# Nanobody swaps against Mediator subunit 31

The target is Mediator of RNA polymerase II transcription subunit 31, from Galdieria.

Target sequence: MEHSPITEKERFELELELLESFANPMYIHYLAQSGLLDDPAFQRYLHYLQYWQRKPYVYYVEFPHALAFLKLLQVESFRQAMKRQEFALMVYQQQVCSEITCNGK

Starting nanobody, numbered sequentially rather than by an antibody scheme: EVQLVESGGGLVQAGESLRLSCAASGSDSVFLRMGWYRQPPGKQREGVAAITLVGSIKYAESVKGRFAISKANAKNTVYLQMNSLRPEDTAVYYCKVIETTFEYWGQGTQVTVSS

All structures here are computed, and every effect on binding is a prediction drawn from them, not a measurement.

## Candidate 1: Tyr104 to Ser

The binder's Tyr104, in CDR3, rests against Met1 and His3 at the target's N-terminus. The Ser variant looks like a worse binder in the predictions than the running best, which is the starting design. It yields no reliable bound structure. Ser is probably too small to cover the surface the ring covers.

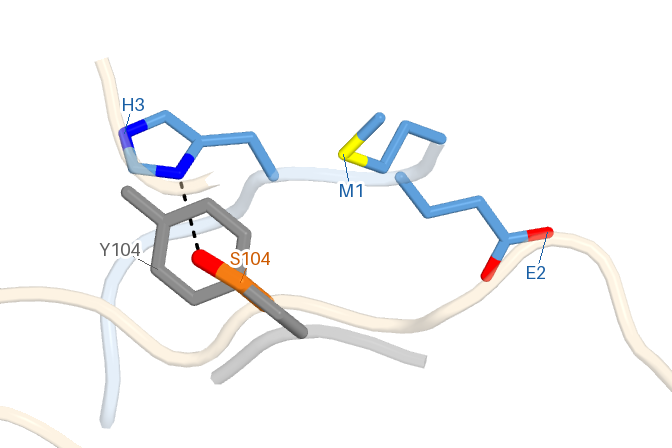
Tyr104 to Ser beside target Met1, Glu2 and His3, with the old side chain gray, the new one orange and target residues blue. Only one of the repeated predictions is pictured each time, with dashes for its possible hydrogen bonds; some don't hold up in repeat predictions, and the text doesn't count them.

## Candidate 2: Asp28 to Tyr and Leu32 to Ile

Both swaps fall in CDR1. Asp28 only grazes target Ala41 and Arg44, while Leu32 lies against target Leu14 and Tyr45. The predicted outcome for engagement of the target is a loss, and the complex is too uncertain to read. Removing a charge or moving a branch closer to the backbone could each disturb the loop, but this pair cannot separate them.

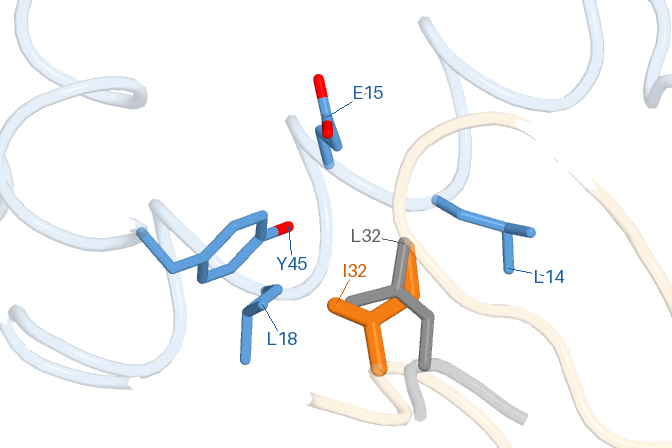
Leu32 to Ile near target Leu14, Glu15, Leu18 and Tyr45.

## Candidate 3: Thr52 to Leu

Thr52, in CDR2, sits against Glu17 on a target helix and hydrogen-bonds to it. If Leu is introduced, binding is expected to weaken. No dependable pose emerges. Leu likely suits this spot poorly because it puts a larger, wholly nonpolar group beside a carboxylate.

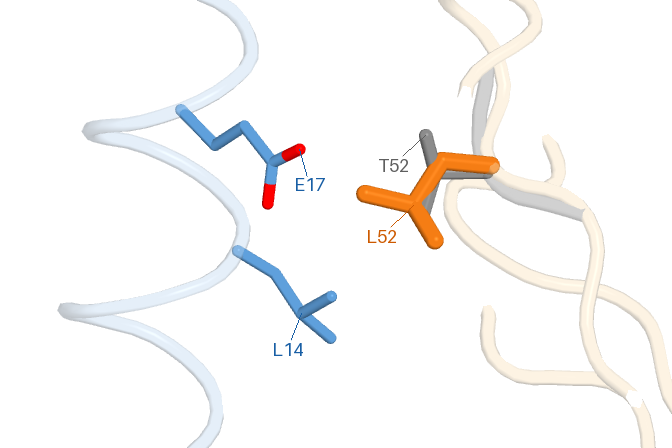
Thr52 to Leu beside target Leu14 and Glu17.

## Candidate 4: Tyr104 to Lys

This swap puts a positive, flexible chain in place of the ring that contacts target Met1 and His3. With Lys, predicted binding weakens, and the binder's placement is uncertain. Length alone does not seem to substitute for a flat aromatic face.

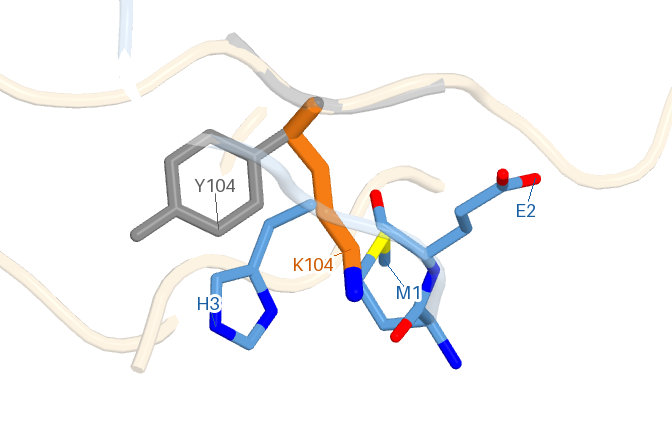
Tyr104 to Lys, laid onto the earlier pose, near target Met1, Glu2 and His3.

## Candidate 5: Val54 to Ile

Val54, in CDR2, nestles among target Glu17, Leu18, Ser21 and Tyr27. What Ile produces is weaker predicted binding, with no trustworthy model of the complex. Ile keeps the chemistry of Val and adds just one carbon, which suggests there is little room to spare.

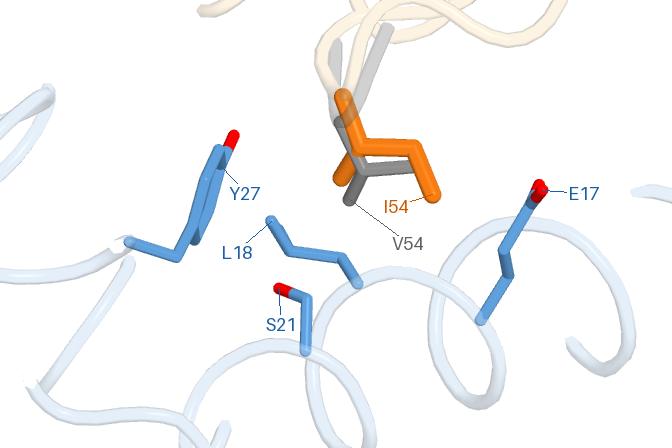
Val54 to Ile among target Glu17, Leu18, Ser21 and Tyr27.

## Candidate 6: Val54 to Arg and Tyr104 to Met

These swaps alter separate patches: Val54 meets target Glu17, Leu18, Ser21 and Tyr27, and Tyr104 meets target Met1 and His3. The variant is predicted to associate less readily than the running best, and its pose is unresolved. Arg may crowd its site and Met may be a poor stand-in for a ring, but neither can be blamed alone.

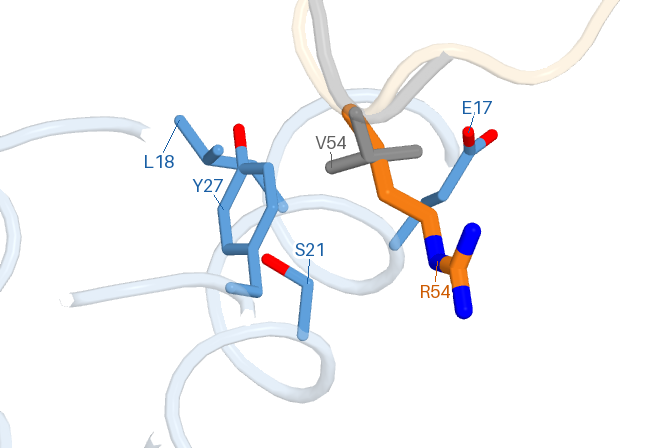
Val54 to Arg among target Glu17, Leu18, Ser21 and Tyr27.

## Candidate 7: Thr52 to Asn and Glu103 to Asn

Thr52 hydrogen-bonds to target Glu17. Glu103, in CDR3, pairs its backbone with target Ser4 and leans on Ile6, with its negative charge close to that of target Glu10. The modelled variant looks like neither a better nor a worse binder, so the running best stands.

Asn103 keeps the backbone pairing and hydrogen-bonds to Glu10, while Asn52 hardly reaches Glu17. The binder's Val54 shifts from target Glu17 toward Leu31, and hydrogen bonds from binder Ser56 to Glu17 and binder Asn73 to target Tyr30 disappear. Relief of repulsion in CDR3 may offset losses around CDR2.

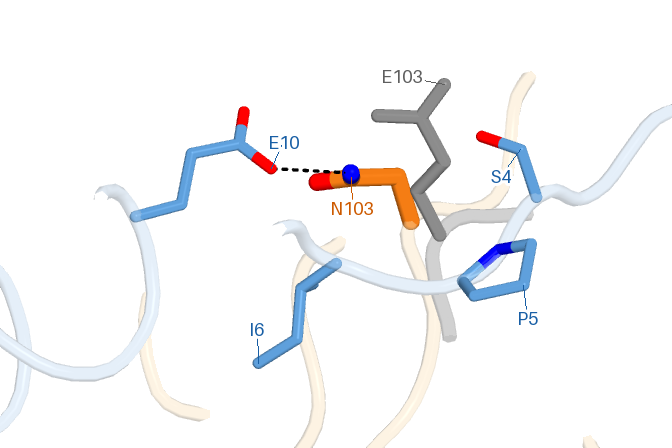
Glu103 to Asn near target Ser4, Pro5, Ile6 and Glu10.

## Candidate 8: Tyr104 to Asp

Here a short acid replaces the ring lying on target Met1 and His3. The computed outcome for target engagement is a loss, without a credible bound arrangement. Ser, Lys and Asp carry different charges yet share an outcome, so the missing ring is the simplest explanation.

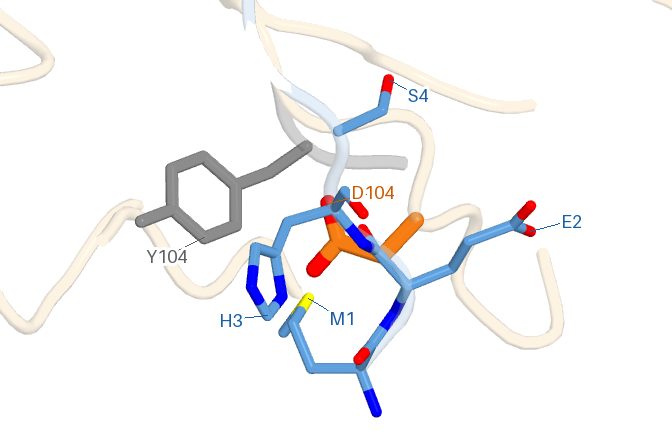
Tyr104 to Asp, laid onto the earlier pose, near target Met1, Glu2, His3 and Ser4.

## Candidate 9: Leu53 to Gly

Leu53, in CDR2, makes hydrophobic contact with target Leu18 and Leu36. If Gly is introduced, binding is predicted to weaken. The model cannot place the binder with any certainty. Deleting the side chain probably leaves this greasy patch unfilled and may also loosen the loop.

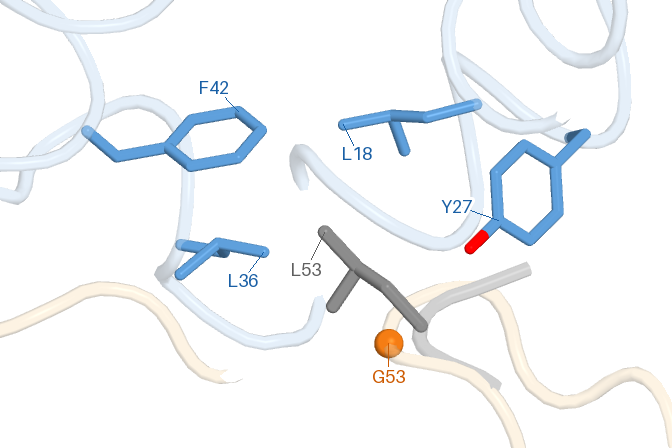
Leu53 to Gly near target Leu18, Tyr27, Leu36 and Phe42.

## Candidate 10: Phe102 to Gly

Phe102, in CDR3, lies along the short target strand of His3, Ser4 and Pro5. With Gly, predicted binding holds steady, and the swap is not kept. Gly102 only brushes that stretch and Ile6, and the backbone hydrogen bond from binder Thr101 to target Ile6 is lost. The contacts do not explain why this costs so little, but the ring appears dispensable in this setting.

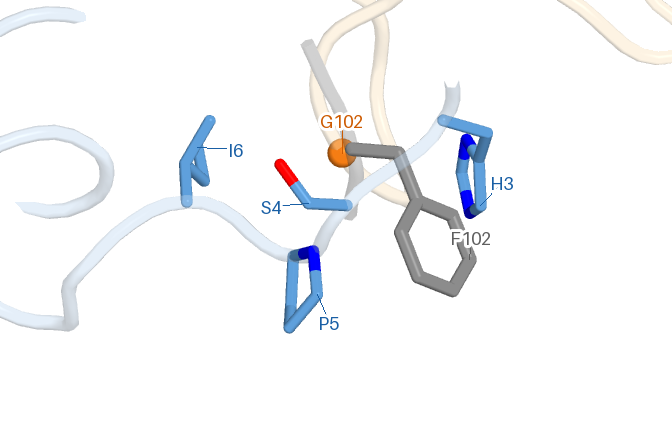
Phe102 to Gly beside target His3, Ser4, Pro5 and Ile6.

## Candidate 11: Phe102 to Tyr and Glu103 to Val

Phe102 covers target His3, Ser4 and Pro5, while Glu103 pairs with Ser4, touches Ile6 and sits near the like-charged Glu10. What the two swaps produce is tighter predicted binding, and this candidate becomes the running best.

Tyr102 covers the same residues, and Val103 keeps both the backbone pairing and the Ile6 contact, although binder Thr52 loses its hydrogen bond to target Glu17. Val removes the repulsion with Glu10 and favors strand geometry, a plausible benefit, but this candidate alone cannot apportion the credit.

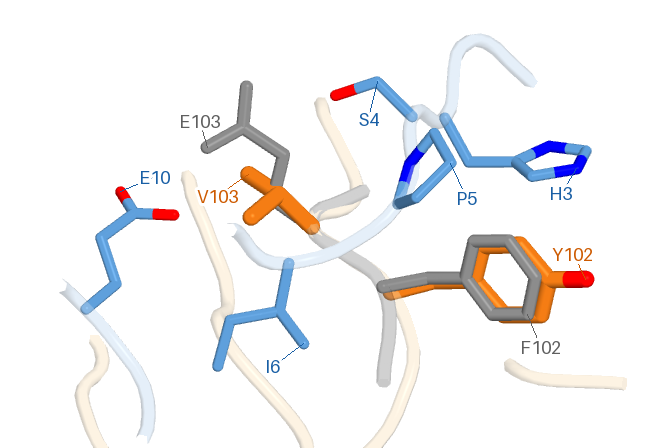
Phe102 to Tyr and Glu103 to Val beside target His3, Ser4, Pro5, Ile6 and Glu10.

## Candidate 12: Tyr102 to Phe

Tyr102 lies on target His3, Ser4 and Pro5, and this swap restores the original residue while retaining Val103. The variant is predicted to associate far more readily, and it becomes the running best.

Phe102 touches the same residues, and binder Thr52 regains its hydrogen bond to target Glu17. The local contacts do not reveal why removing a hydroxyl matters so much. This design differs from the start only by Glu103 to Val, which isolates that swap as the source of the gain over the start.

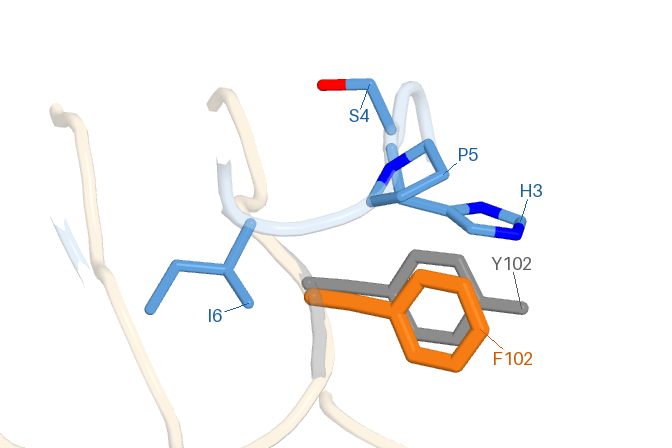
Tyr102 to Phe beside target His3, Ser4, Pro5 and Ile6.

## Candidate 13: Thr100 to Leu

Thr100, in CDR3, sits against Tyr45 on a target helix. The Leu variant looks like a much worse binder in the predictions than the running best. Leu100 still meets Tyr45, and binder Tyr104 picks up contact with target Met1. However, a salt bridge that the running best has formed between binder Asp28 and target Arg44 is lost. The extra bulk may push the binder out of position along this helix.

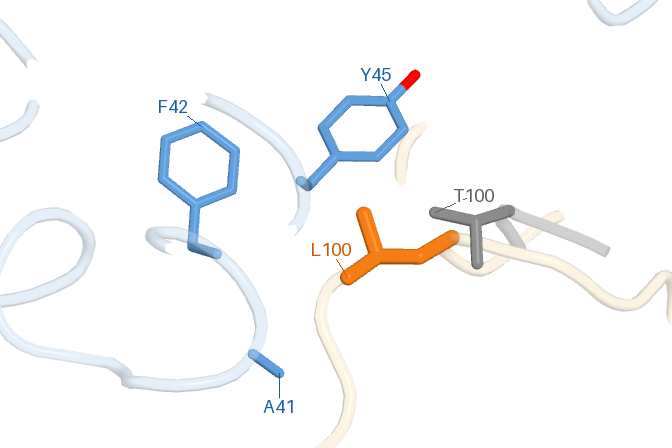
Thr100 to Leu near target Ala41, Phe42 and Tyr45.

## Candidate 14: Thr100 to Ser

This swap trims a methyl group from the residue resting on target Tyr45. The predicted outcome for engagement is a loss. Ser100 only skims Tyr45 and its surroundings.

Binder Arg33 gains a salt bridge to target Glu10 and Tyr104 reaches target Met1, but binder Val30 and Leu53 lose their contacts with target Ala41 and Leu36, respectively. Since both a larger and a smaller residue fare worse, the compact, branched shape of Thr likely fits best.

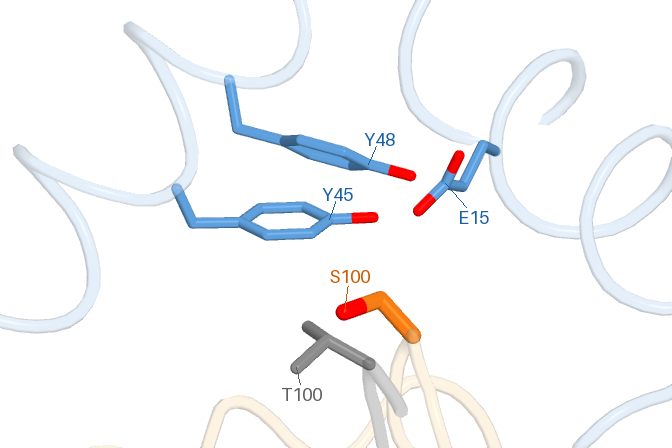
Thr100 to Ser near target Glu15, Tyr45 and Tyr48.

## Candidate 15: Thr101 to Ile

Thr101, in CDR3, forms a backbone-to-backbone hydrogen bond with target Ile6. If Ile is introduced into the binder, binding is expected to stay about the same, so Thr remains. The hydrogen bond persists. This position seems to work through its main chain, which either branched residue can present.

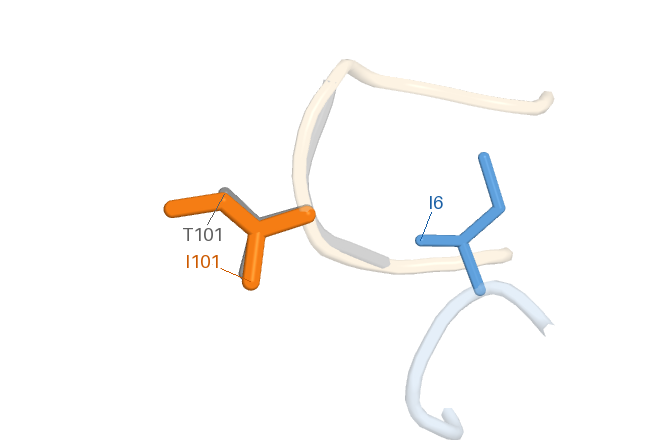
Thr101 to Ile beside target Ile6.

## Candidate 16: Val54 to Ala

Val54 occupies the site bounded by target Glu17, Leu18, Ser21 and Tyr27. With Ala, predicted binding improves, and the swap joins the running best.

Ala54 still touches Glu17, and the backbones of binder Ala54 and Gly55 now hydrogen-bond to Tyr27, while binder Ser56 loses its bond to Glu17. A smaller side chain probably lets CDR2 settle against Tyr27. That reading also fits the poorer results with Ile and with the Arg-containing pair.

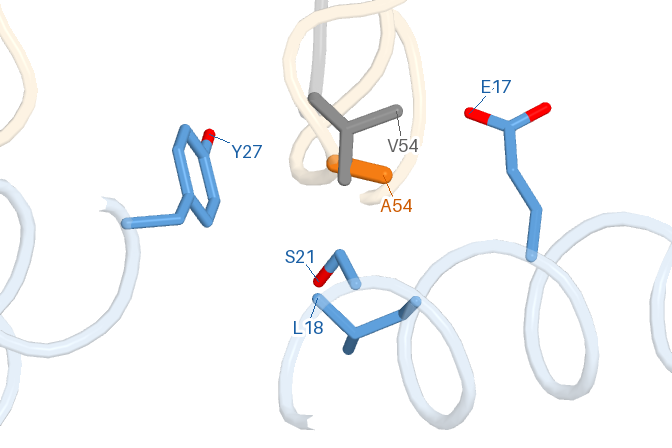
Val54 to Ala among target Glu17, Leu18, Ser21 and Tyr27.

## Candidate 17: Asp28 to Phe

In the running best, Asp28 of CDR1 forms a salt bridge with target Arg44. What Phe produces is weaker predicted binding, so Asp stays.

Phe28 rests on target Ala41 but cannot replace the charge pair. Binder Val30 loses Ala41, Leu53 loses target Leu36, and Ala54 loses its hydrogen bond to target Tyr27. The ring probably shifts the binder enough to unsettle CDR2 as well, consistent with the earlier pair that put Tyr here.

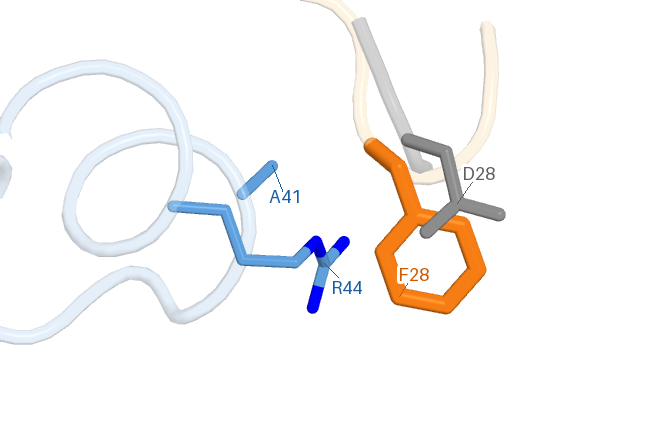
Asp28 to Phe near target Ala41 and Arg44.

## The final design

The best design overall is candidate 16, carrying Val54 to Ala and Glu103 to Val. It is predicted to bind far better than the start, with a confidently modelled interface.

Final sequence: EVQLVESGGGLVQAGESLRLSCAASGSDSVFLRMGWYRQPPGKQREGVAAITLAGSIKYAESVKGRFAISKANAKNTVYLQMNSLRPEDTAVYYCKVIETTFVYWGQGTQVTVSS

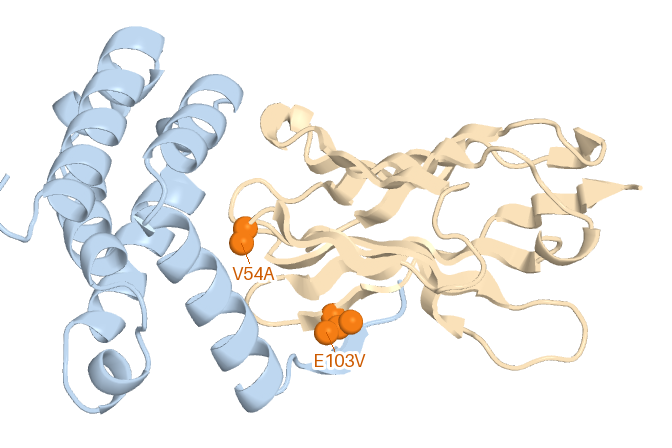
The final complex, with the target pale blue, the binder pale orange and the side chains that differ from the start as orange spheres.

## What this target wants from a binder

The predictions favor a binder that runs alongside the target's N-terminal strand. The backbones of binder Thr101, Val103 and Trp105 pair with target Ile6, Ser4 and Glu2, respectively. Binder position 103 does best with a nonpolar, strand-forming Val rather than an acid near target Glu10. Position 104 favors Tyr against target His3 over Ser, Lys or Asp. Position 101 accepts Thr or Ile, and 102 favors Phe over Tyr, although Gly is tolerated in the starting design.

On the target's helices, the models favor hydrophobic contacts of the right size. Binder Leu53 covers target Leu18, Leu36 and Phe42, while binder Val30, Leu32 and Ile98 pack around target Leu14 and Tyr45. Binder position 100 prefers Thr against Tyr45, and position 54 prefers a small Ala, with the loop backbone bonding to target Tyr27. Polar partners complete the site: binder Thr52 for target Glu17, and binder Asp28 for target Arg44.

The predictions argue against added bulk at binder positions 54 and 100, a large nonpolar residue at 52, an aromatic ring at 28, and stripping back the side chains at 53, 100 or 104.